The target is a response regulator from an unclassified Roseateles, possibly a single domain of the protein: MRKQLLLIESRTDIRSFLRARLEAEDVDILECADAATGEILARSCRPDAVVLDRFMPGPIDGMELCRRIKADPSLWRTRILMLGADQFEDIVIDLAEGADEYLPQSCAPEHVQQQLSAWLEDVPETILDISL

The starting binder is a nanobody (VHH): QVQLQESGGGLVQAGGSLRLSCAASGTLHRPHASGWYRQAPGKEREFVAAILGTGYTLYADSVKGRFTISRDNAKNTVYLQMNSLKPEDTAVYYCAVVDRGPGGGILKRYWGQGTQVTVSS

The two are predicted to dock like this:
Amino acid sequence: MRKQLLLIESRTDIRSFLRARLEAEDVDILECADAATGEILARSCRPDAVVLDRFMPGPIDGMELCRRIKADPSLWRTRILMLGADQFEDIVIDLAEGADEYLPQSCAPEHVQQQLSAWLEDVPETILDISL
Amino acid sequence: QVQLQESGGGLVQAGGSLRLSCAASGTLHRPHASGWYRQAPGKEREFVAAILGTGYTLYADSVKGRFTISRDNAKNTVYLQMNSLKPEDTAVYYCAVVDRGPGGGILKRYWGQGTQVTVSS
């Protein structure tokens, strides 16, 4: 079964980098640059992983979209990597809203690729947590 | 149920080094971040350094280049290597771990009791 990745990220260079690095893996990659399209794609495609820009323009920011995705029972396996600020207290807030992991937008994009690759090759975390 | 124990604090001369350790007892389910804060007398607690679940590290501007955070996942231990210490680094240092409970549950931040670091001029 092919894994699905959804990139909700307005920065074209980040999307291009991730597509180039992940395209050779057995992964379907969906992209959009805004939260409204991102919400529609998340609900219709039920991706395994989402890269979510914390600071998207428009009426819904990344934190609100993260909360909406995590509140949807049909998206229970969807894991969210939030990209945002480099202030630790902001990171804790986004994790509390449901983000599964977090990276500053200023980080080298290899960090993003490394985290996504780990998720796309792994079993769902809820199964692993049950063993404890 | 998770308890954090800091160690490695003490008195050191300016320019010296200390290595703080923070060991977690009990079960961490999904530790998304670990870090260090400090509080000097009469000041608010301030962020020092953190390491995220992704391995990414963050530092306060005042300690960049002098302090290094690291993690040993096998030991559930976080370290803070503090070099080129200054009197301004004098504070109680607190460890914090941000853990998500079982089944993707509620995020909890645990705090250590603190360890004193005193840098004499």

Residues are numbered sequentially along each chain, not by an antibody scheme. The site centers on a target helix bearing F88, E89, I91, V92, L95 and A96, and continues through a loop into the strand from E101 to P104. Binder residues A33, Y37, F47, A50 and L52 surround target F88, while CDR2 reaches the strand and CDR3 lies against the helix. All effects on binding described here are estimated from computed structures, and none has been tested by experiment.

## Step 1: G103R

G103R, in CDR3, leaves predicted affinity essentially unchanged. Neither glycine nor arginine makes a lasting contact with the target, so the added charge apparently finds no partner. The starting design remains the incumbent, the best design so far.

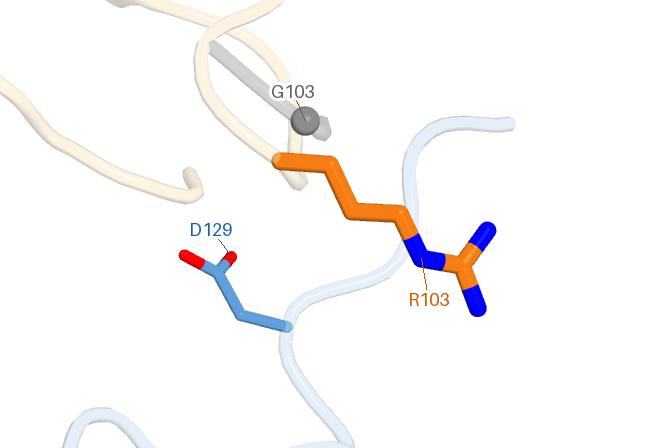
G103R and target D129, with the old side chain in gray, the new one in orange and the target in blue. The close-ups each come from a single predicted structure, whose polar contacts are dashed; only those that persist from model to model count as bonds in the text.

## Step 2: Y56F

With Y56F in CDR2, predicted affinity is much lower, and the mutation is dropped. The tyrosine rests against target L103, P104, C107 and H111, whereas the variant cannot be placed reliably on the target. Only a hydroxyl is removed, which suggests that this group matters.

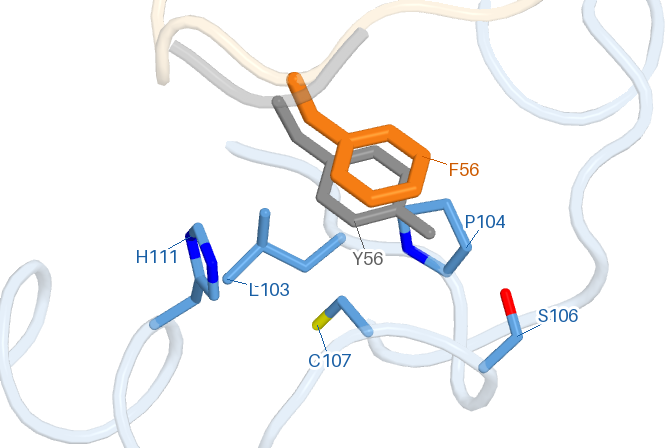
Y56F beside target L103, P104, S106, C107 and H111.

## Step 3: V98E

The CDR3 mutation V98E is expected to help, and it enters the incumbent. Valine only grazes target F88 and V92, but glutamate packs against V92, and binder R100 gains contact with target G98. No salt bridge appears, so the benefit may come from longer reach or a better-seated loop.

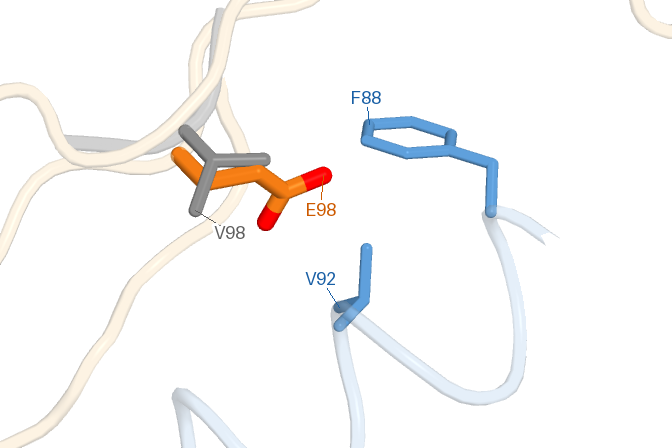
V98E with target F88 and V92.

## Step 4: Y56F

Repeated with E98 in place, Y56F gives lower predicted affinity and is not kept. This time phenylalanine is modeled against the same target residues as tyrosine: L103, P104, C107 and H111. These contacts do not explain the loss, although both attempts point to a role for the hydroxyl.

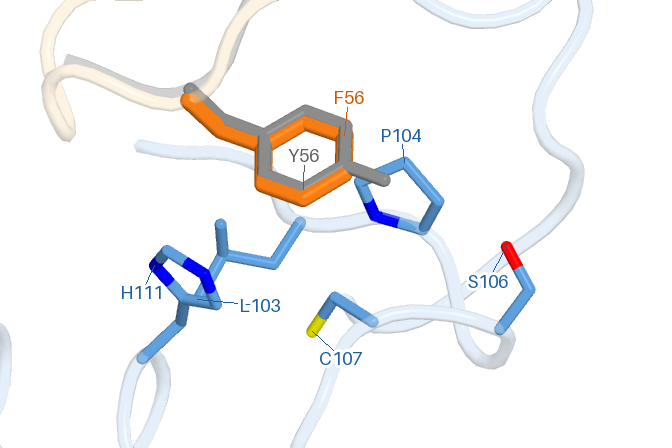
Y56F among target L103, P104, S106, C107 and H111.

## Step 5: L52F+T54N

The CDR2 pair L52F+T54N is expected to hurt greatly, so the incumbent stands. Binder L52 fits against target F88, I91 and Y102, while binder T54 touches target E101, L103 and Q115 and hydrogen-bonds to the Y102 backbone. The variant has no dependable binding orientation. A bulky ring or a more polar amide could each disturb this fit, and their effects cannot be separated.

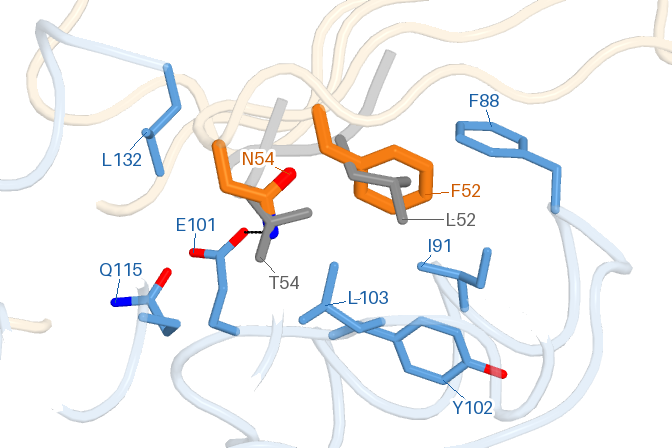
L52F+T54N with nearby target residues, including F88, I91, E101, Y102, L103 and Q115.

## Step 6: L52I+L107P

Predicted affinity is far lower for L52I+L107P, which alters CDR2 and CDR3 and is discarded. In the incumbent, L52 meets target F88, I91 and Y102, and L107 covers target L95 and A96. No convincing complex emerges for the variant. Isoleucine branches closer to the backbone and proline constrains a loop, so either might spoil hydrophobic packing.

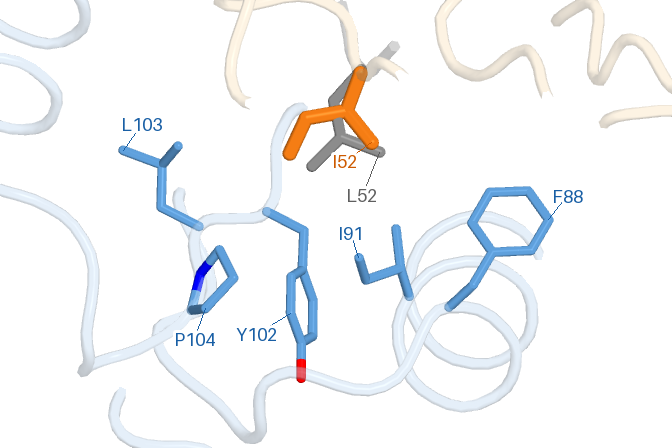
L52I beside target F88, I91, Y102, L103 and P104.

## Step 7: L58V

Shortening a CDR2 side chain through L58V is expected to hurt substantially, and leucine is retained. Leucine lies against target D86, whereas valine scarcely reaches D86 or I91. Binder R100 also loses its contact with target G98. Valine is probably too short to fill this edge of the interface.

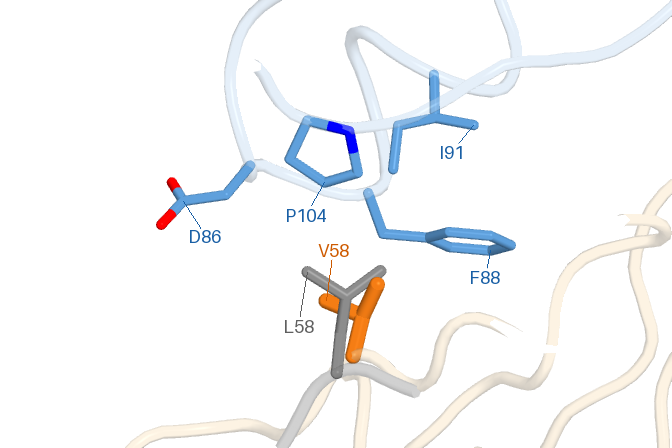
L58V with target D86, F88, I91 and P104.

## Step 8: P31V+G104R

For P31V+G104R, predicted affinity is higher, and both mutations join the incumbent. Position 31, in CDR1, has no persistent target contact before or after, and neither does G104 in CDR3. R104, however, packs against target W76 and hydrogen-bonds to the backbone of target K70, L75, W76 and T78.

Arginine is well suited to donating such bonds, which may outweigh the nearby positive charge of K70 and the loss of contact between binder R100 and target G98. Neither mutation is tested alone, so the credit belongs to the pair.

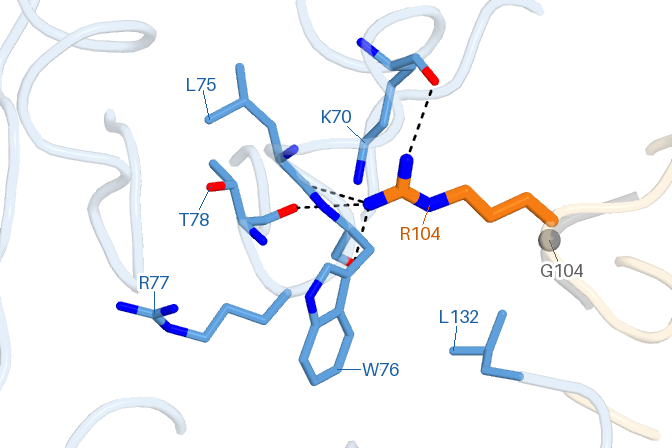
G104R with target K70, L75, W76, R77, T78 and L132.

## Step 9: E98M+R100W

E98M+R100W, both in CDR3, gives much lower predicted affinity and is set aside. Beforehand, binder E98 touches target V92 and binder R100 hydrogen-bonds to the backbone of target L95. Afterward, the binder's placement is too uncertain to assign contacts. Exchanging two charged residues for hydrophobic ones may remove that bond or reshape the loop.

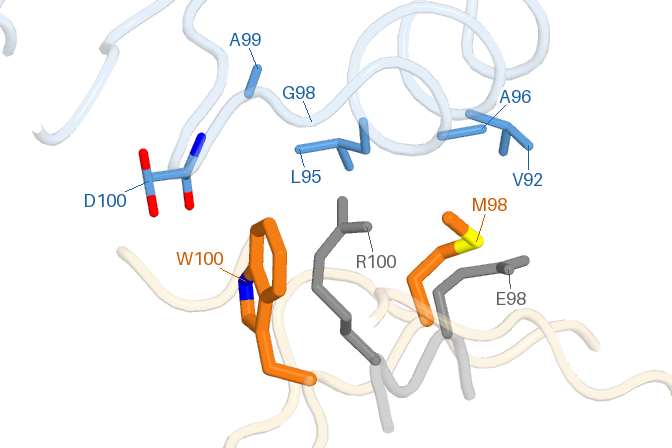
E98M+R100W near target V92, L95, A96, G98, A99 and D100.

## Step 10: G53K

In CDR2, G53K is expected to hurt severely and is not adopted. Glycine only skims target E101 and Q115, while lysine packs against E101 and forms a salt bridge with it. However, binder T54 loses its hydrogen bond to the target Y102 backbone, and binder L58 trades target F88 for I91. Making room for lysine seems to cost more than the charge pair returns.

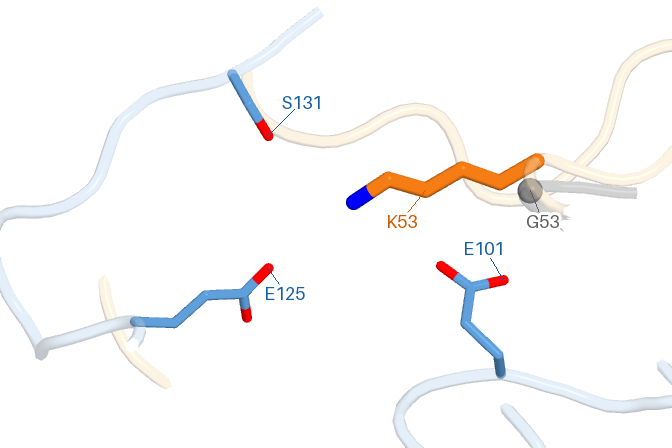
G53K with target E101, E125 and S131.

## Step 11: A50K

Predicted affinity is far lower after A50K in CDR2, leaving the incumbent in place. Alanine sits directly against target F88, and the lysine variant yields no trustworthy bound arrangement. A long, charged side chain plausibly crowds the space that receives the aromatic ring.

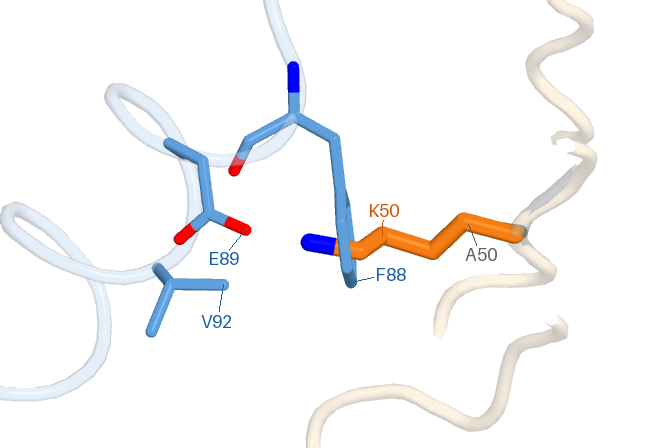
A50K, with the variant superimposed on the earlier design's pose, beside target F88, E89 and V92.

## Step 12: A33F

The CDR1 mutation A33F is expected to hurt, so alanine stays. Phenylalanine keeps the contact with target F88 and adds V92, and binder L58 picks up target I91. Yet binder H32 loses its packing and backbone hydrogen bond with target D100, and framework Y37 loses its hydrogen bond to target E89. The larger ring appears to gain contact by displacing its neighbors.

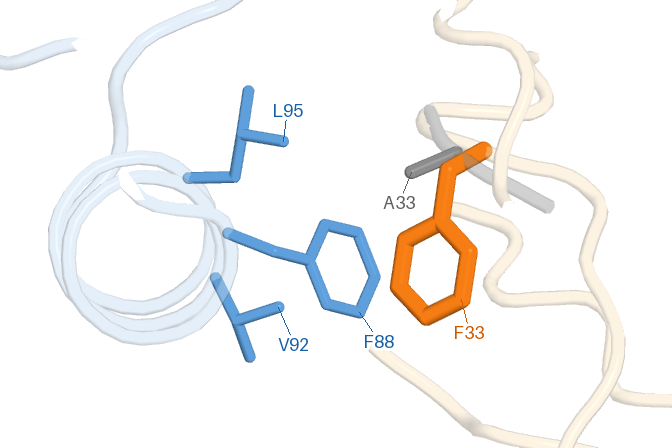
A33F with target F88, V92 and L95.

## Step 13: E98V+R104G

Restoring two starting residues in CDR3 with E98V+R104G lowers predicted affinity, and the incumbent is kept. Valine again makes only marginal contact with target F88 and V92, and glycine gives up the interactions with target K70, L75, W76 and T78. Binder R109 gains packing on target V92, apparently without compensating. The result agrees with steps 3 and 8 but does not isolate R104.

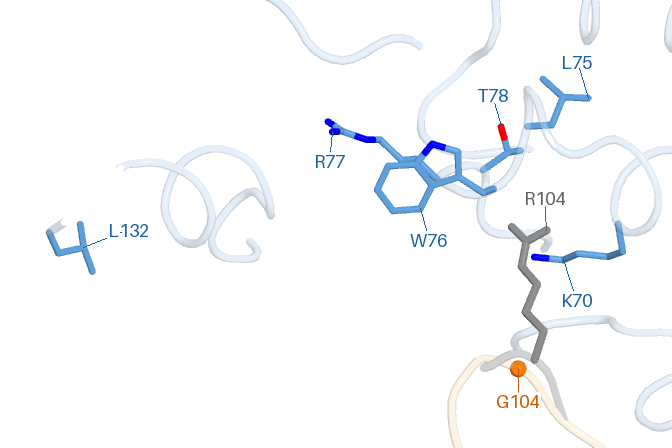
R104G with target K70, L75, W76, R77, T78 and L132.

## Step 14: R100H+G103A

The CDR3 pair R100H+G103A is expected to hurt greatly and goes no further. Arginine's hydrogen bond to the target L95 backbone disappears, and histidine finds no stable contact, although binder L58 gains target I91. Binder position 103 remains unengaged. Since it tolerates arginine in step 1, R100H is the likelier cause, though this is an inference.

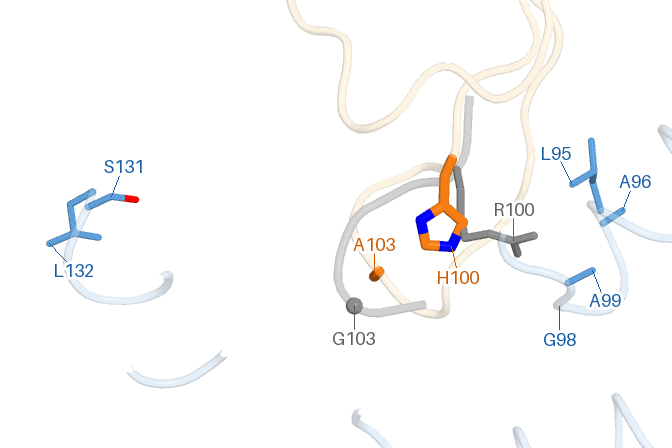
R100H+G103A near target L95, A96, G98, A99, S131 and L132.

## Step 15: P102G

Predicted affinity is about the same with P102G in CDR3, and the incumbent keeps its proline. Neither residue holds a contact with the target, and the rigidity of proline seems to matter little here.

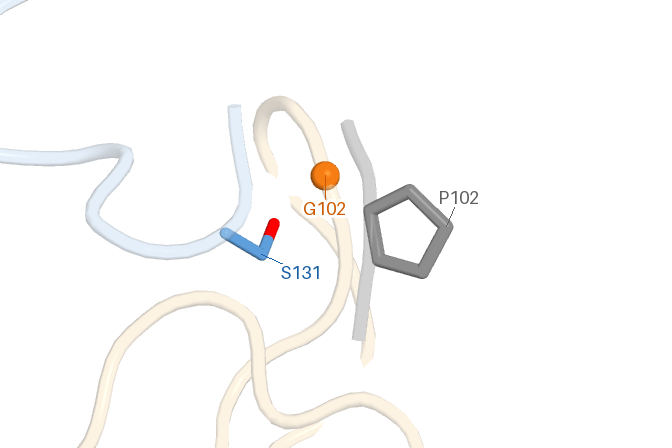
P102G and target S131.

## Step 16: H32L

H32L, in CDR1, gives higher predicted affinity and is carried forward. Histidine touches target L95 and D100 and hydrogen-bonds to the D100 backbone, whereas leucine keeps only L95. Binder L58 meanwhile shifts from target D86 to I91. An aliphatic side chain may suit the hydrophobic L95 well enough to offset the lost bond, though the contacts alone do not establish this.

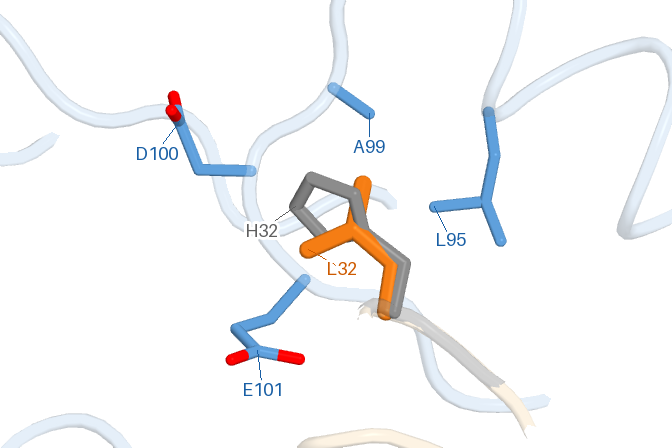
H32L with target L95, A99, D100 and E101.

## The resulting design

The best design overall carries P31V+H32L+V98E+G104R: QVQLQESGGGLVQAGGSLRLSCAASGTLHRVLASGWYRQAPGKEREFVAAILGTGYTLYADSVKGRFTISRDNAKNTVYLQMNSLKPEDTAVYYCAVEDRGPGRGILKRYWGQGTQVTVSS

Its predicted affinity is much higher than that of the starting nanobody, and its interface is modeled with confidence.

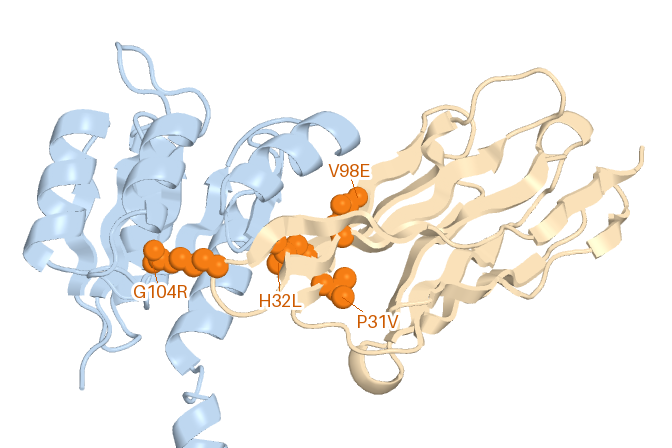
The whole final complex, with the target in pale blue, the binder in pale orange and the side chains that differ from the start as orange spheres.

## What the target wants from a binder

The predictions favor a close hydrophobic fit around target F88, formed by small residues at binder positions 33 and 50, the framework aromatics Y37 and F47, and L52. Along the same helix, they favor binder L58 against target I91, E98 against target V92, and L32 and L107 against target L95. Binder Y37 and R109 supply polar partners for target E89, and binder R30 pairs with target D100.

Beside the target strand, the preferred binder residues are G53, T54 with its backbone hydrogen bonds, and Y56 with its hydroxyl. In CDR3, the best model uses long hydrogen-bond donors: R100 reaches the backbone of target L95 and A99, and R104 that of target K70 and L75, although neither arginine's contribution is isolated.

The predictions argue against an aromatic ring at binder position 33, lysine at 50 or 53, phenylalanine at 56 and a shorter side chain at 58. The paired replacements involving binder L52 or R100 also fare poorly, while the single changes at 102 and 103 make little difference. On this surface, a new contact is not expected to help if it displaces the hydrogen bonds around it.